Researcher: A phenylalanine on a helix of the target, profilin from Salmonidae, stands out at this site. The binder is a helical minibinder of 79 residues.

The target sequence: MFSPHQQGMALPSLQHYVDRLMFEGQCADCALVNVSTRRVMAATPGGSLEHLTRREIRRILARKREAIQTQGVSLGGLRCALVRDNMVTPGERSMDLRTKHRPSRGVAVRRTRHLLLVLLGNRGISSGFLNHKAYQMAACLRNAGSSQLA

The starting binder: MSARELWKEFKKQFKEYVKEKLKKSGSSGSISSLSPEELQELFFEFFSIFYRKLRKRRIKNLRKIYKFFLKNFKDVLLQ

Folding the sequences together gives this model.
Amino acid sequence: MFSPHQQGMALPSLQHYVDRLMFEGQCADCALVNVSTRRVMAATPGGSLEHLTRREIRRILARKREAIQTQGVSLGGLRCALVRDNMVTPGERSMDLRTKHRPSRGVAVRRTRHLLLVLLGNRGISSGFLNHKAYQMAACLRNAGSSQLA
Amino acid sequence: MSARELWKEFKKQFKEYVKEKLKKSGSSGSISSLSPEELQELFFEFFSIFYRKLRKRRIKNLRKIYKFFLKNFKDVLLQ
Repeated sequence: MFSPHQQGMALPSLQHYVDRLMFEGQCADCALVNVSTRRVMAATPGGSLEHLTRREIRRILARKREAIQTQGVSLGGLRCALVRDNMVTPGERSMDLRTKHRPSRGVAVRRTRHLLLVLLGNRGISSGFLNHKAYQMAACLRNAGSSQLA
Repeated sequence: MSARELWKEFKKQFKEYVKEKLKKSGSSGSISSLSPEELQELFFEFFSIFYRKLRKRRIKNLRKIYKFFLKNFKDVLLQ
């Protein structure tokens, strides 16, 4: 069990990381989800991803991937087509998707030990770019914040 | 309250926040002496604090205000 006294450390909040990513201007939306509780811990205010449901998150995190492959994926009410699923692949733990509603936008999902990162790209942003940004964000969070999920 | 009014409030409080941070670190520098990177870090620190206050005040159109603040801060960095 994580100690409450870690809350007094002068470390950046999870919302700080969302705001930095949004400031760069390539993403339309971003959310950081606690894997254990399936709660959205930080997200772009007023965006779709702050409304990610526990059911949506459970489907993303499930070890059996049949439901995603046969029934599709919804994220914050945004229907998405799966492009690539590496969530159960050791060393990867990522997914690439695209929204079905036009204009189609890229979505990148990446899991760390404690967090699920969900990024929605602006129009014209490539899936590769979003995948890379998710990777970079995961690395930053791992270095700064994994001990703070208590 | 309009996004412009909130931005004015934010800027005033942000300047005070930066002054307090510099004072506690023992720095004699001012906000104008900070690198863009240093200013950006302090911005996001204070932005999260200020935004939580806005949520408590139940301000409408928070997404629009959020985008307005980020755009205006980019303008600050570009001068």

How do they meet?

Modeller: That phenylalanine is target F23, surrounded by binder Q40 and F44 from helix 2 and L70, F73, K74 and L77 from helix 3. The binder also reaches nearby target H16, D19, R20 and M22, and the target loop around P45. All structures and outcomes here are computed predictions, with no laboratory measurement behind them.

Researcher: Take the best design so far as the baseline. What does Y66K do to the binder?

Modeller: Y66, on helix 3, hydrogen-bonds to target D19 and rests against D19, M22, T44 and P45. The substitution is predicted to be very harmful, and the starting design stays. The variant has no reliable placement on the target. Lysine could in principle pair with aspartate, but it probably cannot replace a ring that bridges the target's helix and loop.

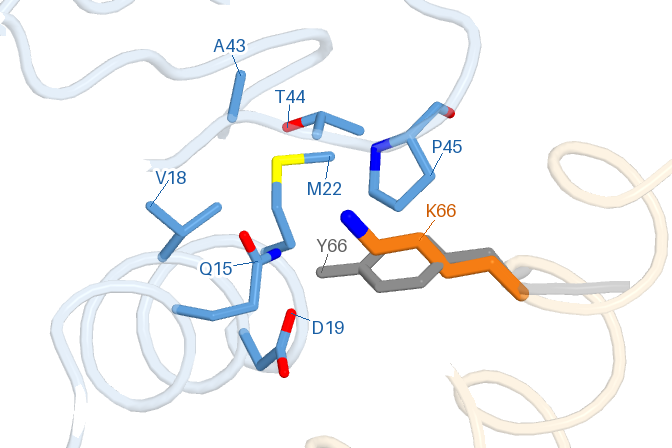
Y66K laid onto the earlier design's pose near target D19, M22, T44 and P45, with the old side chain gray, the new one orange and target residues blue. In every panel, a dashed line is a polar contact in that particular model; the text follows the consensus of the predictions, so the two can differ.

Researcher: What about R63L, on the same helix?

Modeller: R63 hydrogen-bonds to the backbone of target A28 and lies against G46. Leucine is predicted to be helpful, and this variant becomes the baseline. L63 covers target G46 and G47, while binder K67 takes over the bond to A28. Glycines leave the loop's backbone accessible, which may suit a compact nonpolar side chain.

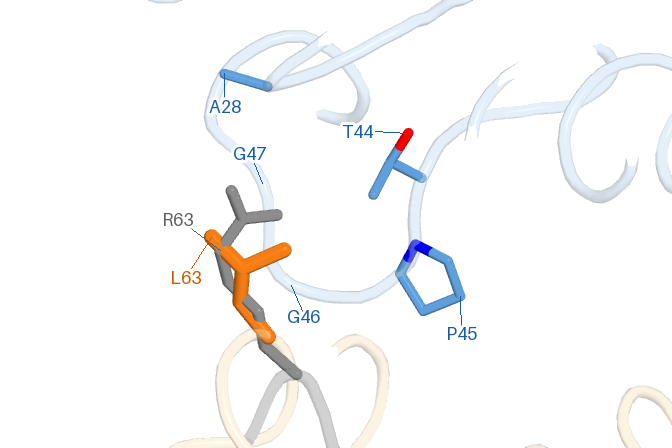
R63L beside target A28, G46 and G47.

Researcher: And E38L+L62P+L63I+Y66L?

Modeller: E38 has no lasting target contact, L62 grazes target P45 and G46, L63 covers the glycines, and Y66 bridges target D19 and the loop. The combination is predicted to be severely harmful, with no dependable bound arrangement. Losing the tyrosine and putting proline into helix 3 are both plausible causes, though neither is isolated here.

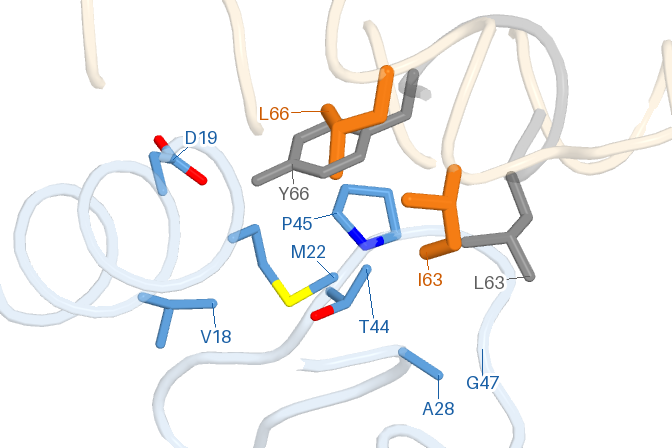
Y66L and L63I with target D19, M22, P45 and G47.

Researcher: How does E41D+Y51L+K74E+L77F fare?

Modeller: On helix 2, E41 hydrogen-bonds to target H16 and forms a salt bridge with R20, while Y51 leans on target P45. K74 and L77 touch target F23, the lysine also bonding to its backbone. The set is predicted to be harmless, without gain, so the baseline stays. D41 keeps the salt bridge and touches target H5, L51 only brushes P45, and E74 and F77 disengage. Those lost contacts seem dispensable in this combination.

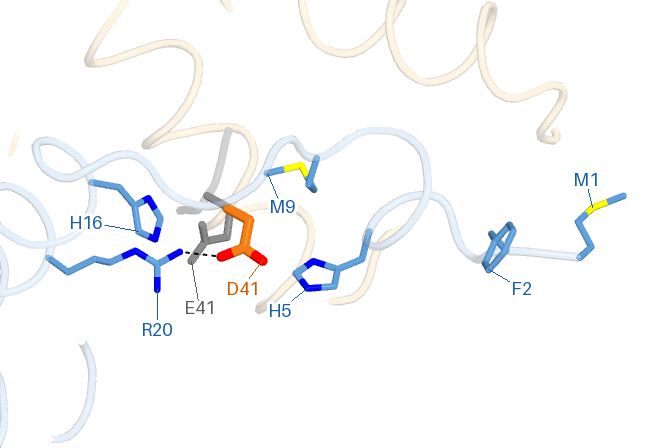
E41D near target H5, H16 and R20.

Researcher: What happens with E41N alone?

Modeller: This replaces the glutamate linking target H16 and R20. It is predicted to be harmless, leaving things about level, and is not kept. N41 hydrogen-bonds to R20, suggesting that a neutral polar group can stand in for the charge.

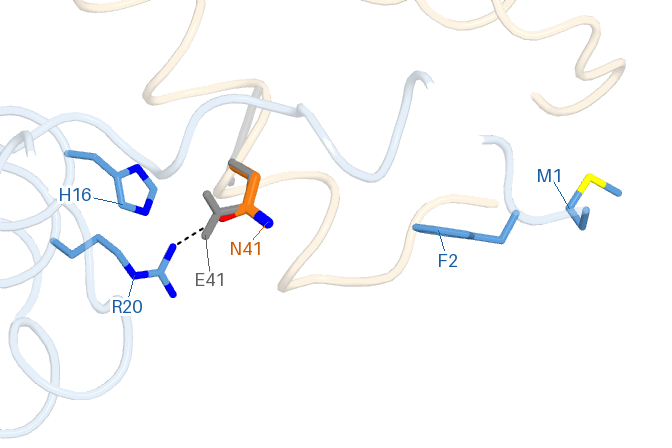
E41N with target H16 and R20.

Researcher: And S25A+E41N+E45M+Y51M?

Modeller: S25 on helix 1 and E45 on helix 2 have no persistent target contact. E41 engages target H16 and R20, and Y51 meets target P45. Together the substitutions are predicted to be very helpful, and all join R63L in the baseline. A25 stays out of contact, N41 bonds to R20, M45 skims H16, and M51 rests on P45. These modest changes do not explain so large a gain. E41N made no difference alone, and none of the others can be singled out.

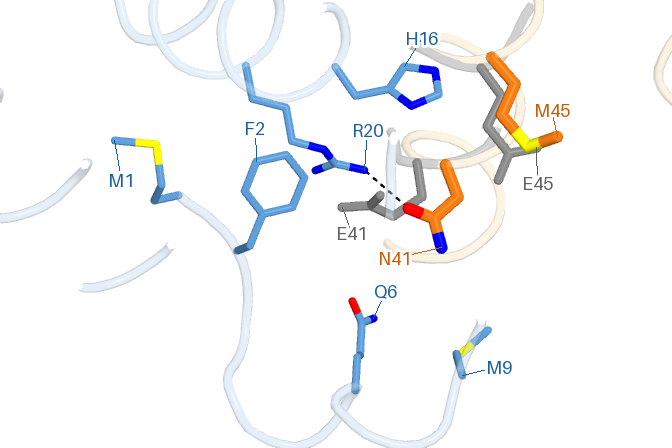
E41N and E45M near target M9, H16 and R20.

Researcher: What does L62R change?

Modeller: L62, on helix 3, now sits against target P45. Arginine is predicted to be harmless but no improvement, so leucine stays. R62 touches target P45 and G46 and forms a salt bridge with E50. Exposed ion pairs often add little because water competes for them, and binder R55 already pairs with that glutamate.

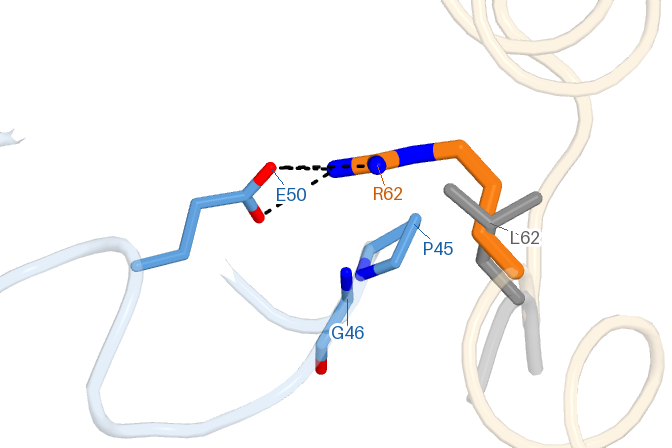
L62R beside target P45, G46 and E50.

Researcher: How about E37S+Q40D+R55K+L77V?

Modeller: E37 makes no regular contact, Q40 grazes target R20 and F23, R55 pairs with target E50, and L77 touches F23. This variant is predicted to be harmful. S37 remains uninvolved, D40 only brushes R20, K55 preserves the salt bridge, and V77 loses F23. Thinner cover around F23 might contribute, but the contact from position 77 was lost earlier without cost, so the cause is uncertain.

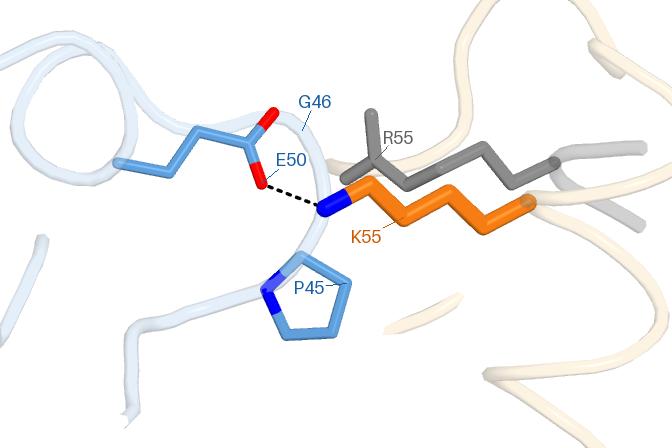
R55K near target P45, G46 and E50.

Researcher: What is the prediction for F44P+F47I+L63Q+L70F?

Modeller: F44 lies across target D19, R20 and F23, with a backbone hydrogen bond to H16. F47 touches target D19, L63 the loop glycines, and L70 target M22 and F23. The set is predicted to be strongly harmful. P44 and I47 hardly reach the target, and binder N41 loses its bond to R20. Q63 keeps the glycines and bonds to target A28, while F70 keeps its partners and adds D19. The damage therefore seems centred on helix 2, where aromatic rings are removed and proline may distort the backbone.

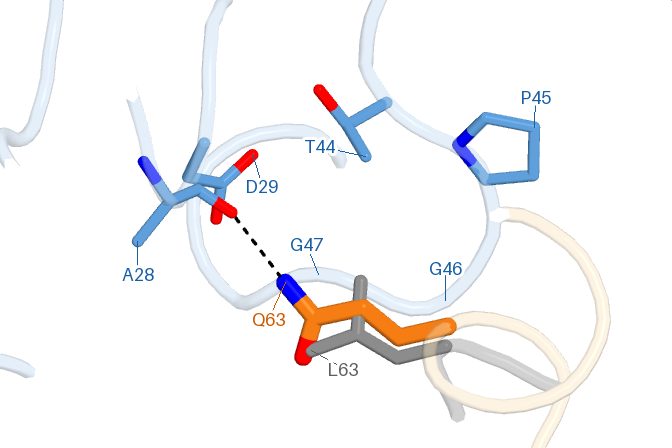
L63Q with target A28, G46 and G47.

Researcher: And L42I?

Modeller: L42 is on helix 2 but makes no sustained target contact. The swap is predicted to be harmless, and the baseline is unchanged. Isoleucine does not engage the target either, and probably fills a similar nonpolar role.

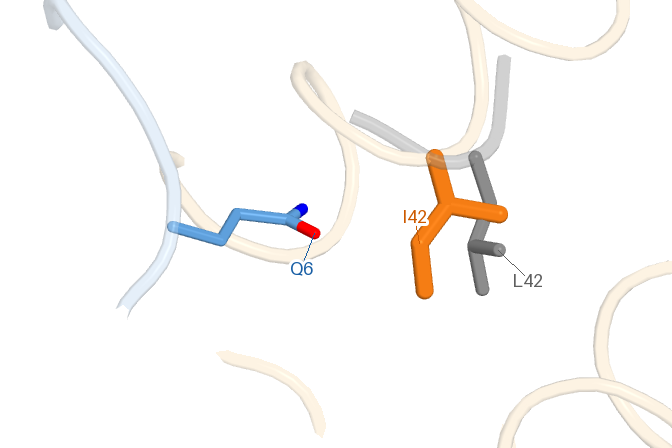
L42I with target Q6.

Researcher: What about I59P?

Modeller: I59 lies in the loop between binder helices 2 and 3, off the interface. Proline is predicted to be harmless there, though it is not adopted. P59 stays clear of the target, while binder L62 gains contact with target G46. A loop likely accommodates proline more readily than a helix does.

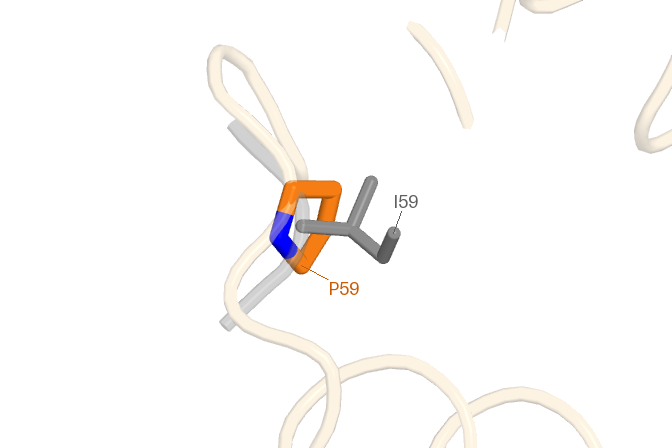
I59P, with no target residue close enough to draw.

Researcher: How does N41Y+M51Q+L70Y+L77M compare?

Modeller: N41 bonds to target R20, M51 rests on target P45, L70 meets target M22 and F23, and L77 also meets F23. The result is predicted to be very harmful, and the binder shifts. Y41 touches target F2, Q51 bonds to target D19, Y70 retains its partners, and M77 disengages. Binder F43 and F47 move onto F23, but Y66 loses D19 and L63 loses target G47. The new contacts apparently cannot compensate for the disturbed arrangement, though no single substitution can be blamed.

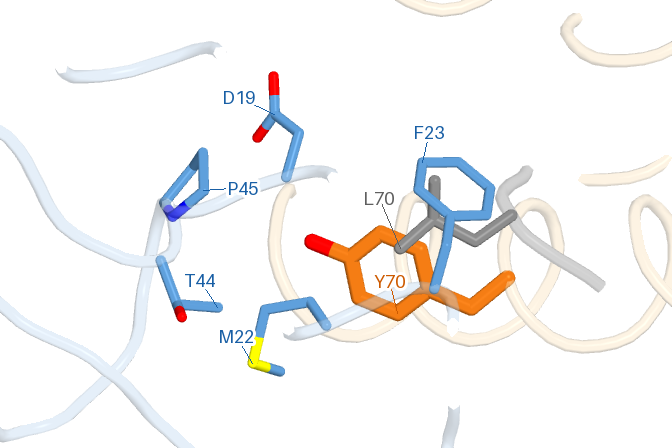
L70Y near target D19, M22 and F23.

Researcher: And M45R+R55S+F73H+L77E?

Modeller: M45 skims target H16, R55 pairs with target E50, and F73 and L77 flank target F23. These substitutions are predicted to be highly harmful, leaving no trustworthy placement. Putting polar groups beside the phenylalanine while removing a salt bridge could explain that, but their effects cannot be separated from that of M45R.

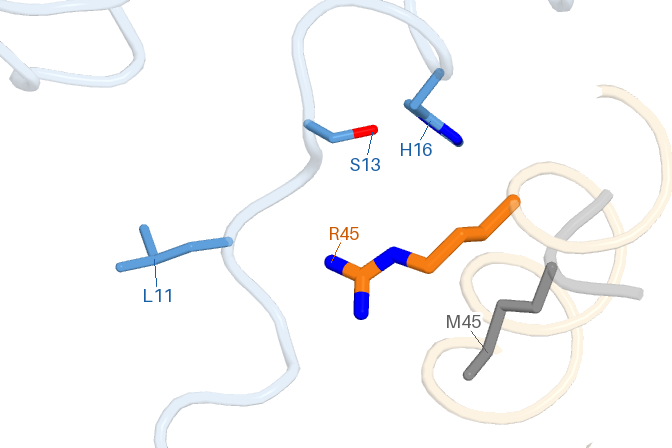
M45R near target L11, S13 and H16.

Researcher: What follows from R55M+L62I+K67G+L70I?

Modeller: R55 pairs with target E50, L62 touches target P45, K67 bonds to and rests on target A28, and L70 spans target M22 and F23. The variant is predicted to be harmful. M55 trades the salt bridge for contact with P45, I62 touches P45 and G46, G67 loses A28, and I70 keeps only F23. The losses may add up, and glycine may also loosen helix 3.

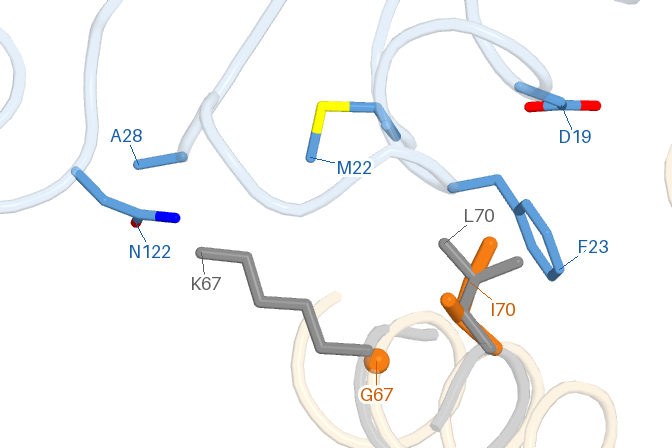
L70I and K67G with target M22, F23 and A28.

Researcher: What does K21Q do?

Modeller: K21 sits on helix 1, away from the target. Glutamine is predicted to be harmless and is not carried forward. It makes no contact either, which probably explains the lack of effect.

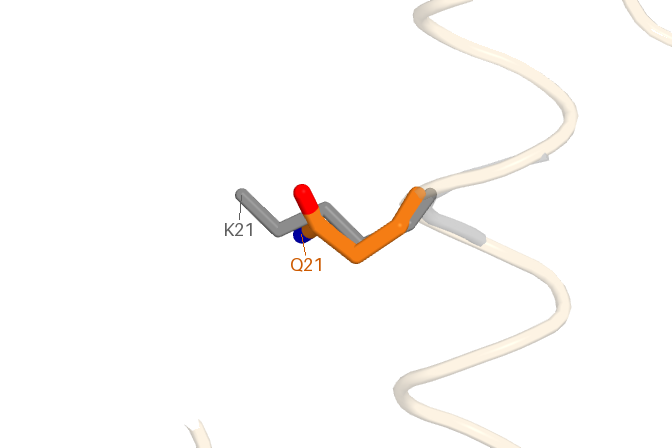
K21Q, with no target residue near enough to show.

Researcher: How about Q40D+L62W+L63E+L70A?

Modeller: Q40 grazes target R20 and F23, L62 and L63 line the target loop from P45 to G47, and L70 covers target M22 and F23. This is predicted to be very harmful. D40 gains a salt bridge with R20, but W62 disengages, E63 scarcely meets the loop, and A70 keeps only F23. The binder shifts, bringing its F43, F47 and Y66 onto F23 while R55 loses target E50 and K67 loses target A28. A poorer nonpolar fit along helix 3 is a plausible cause.

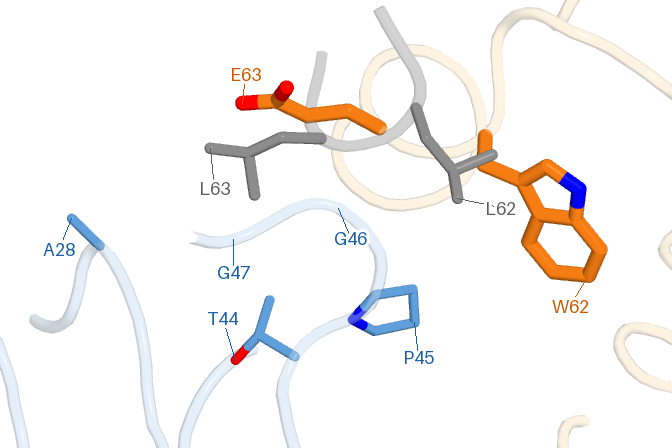
L63E and L62W beside target P45, G46 and G47.

Researcher: And F44A by itself?

Modeller: F44 spreads its ring over target D19, R20 and F23 and has a backbone hydrogen bond to H16. Alanine is predicted to be severely harmful. A44 touches only H16, and on helix 3, binder K67 and K74 lose their bonds to the backbones of target A28 and F23. Since the substitution stands alone, it suggests that the ring helps seat the whole binder.

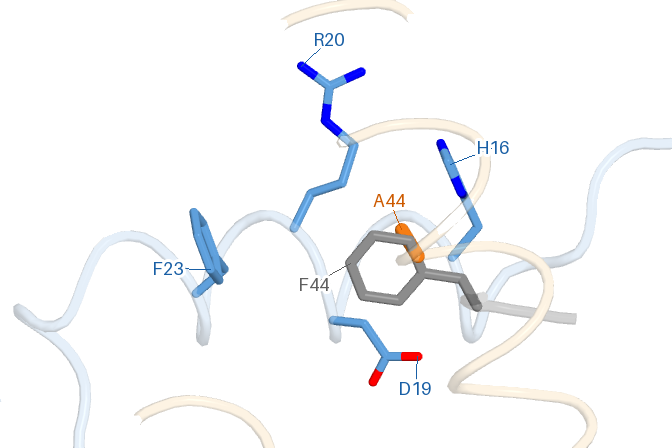
F44A with target H16, D19, R20 and F23.

Researcher: What about K67W?

Modeller: K67 rests on target A28 and hydrogen-bonds to its backbone. Tryptophan is predicted to be harmless, with no advantage, so lysine remains. W67 lies against target M22 and A28, and that added nonpolar contact may offset the missing bond.

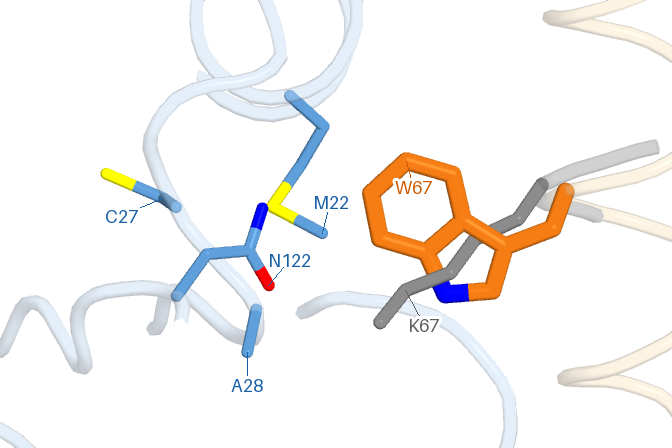
K67W near target M22 and A28.

Researcher: And L63I alone?

Modeller: L63 covers target G46 and G47. Its isomer is predicted to be harmless, and the baseline holds. I63 touches target T44 and G46 and makes a backbone-to-backbone hydrogen bond with P45. Either aliphatic residue seems to suit this loop, so L63I was probably not the problem when it accompanied L62P and Y66L.

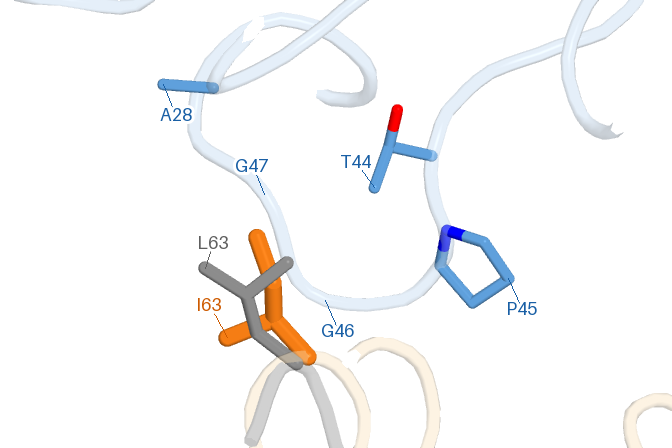
L63I beside target T44, P45 and G46.

Researcher: Which design is best overall?

Modeller: The one carrying S25A+E41N+E45M+Y51M+R63L. It is predicted to be far better than the start, with a confidently modelled interface.

Its sequence: MSARELWKEFKKQFKEYVKEKLKKAGSSGSISSLSPEELQNLFFMFFSIFMRKLRKRRIKNLLKIYKFFLKNFKDVLLQ

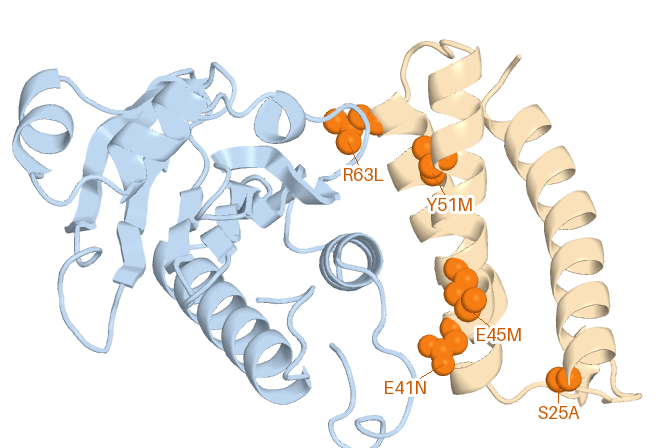
The whole final complex, with the target pale blue, the binder pale orange and side chains that differ from the start as orange spheres.

Researcher: What does this target want from a binder?

Modeller: The predictions favor aromatic anchors at binder positions 44 and 66: phenylalanine across target D19, R20 and F23, and tyrosine bonding to D19 while reaching M22 and the P45 loop. They also favor leucine or isoleucine at 63, against that loop. Single substitutions support each of these.

With less certainty, because the evidence comes from combinations, they favor binder L70, F73 and L77 around target F23, a positive side chain at 55 facing target E50, and M51 on target P45 together with A25 and M45. There is latitude at binder position 41, where asparagine or an acid can meet target R20, and at 62 and 67, which accept arginine and tryptophan respectively.

The predictions argue against removing either anchor ring. More tentatively, they disfavor proline or glycine within the contacting helices, polar replacements for the nonpolar residues around target F23, and charge against the target's glycine loop.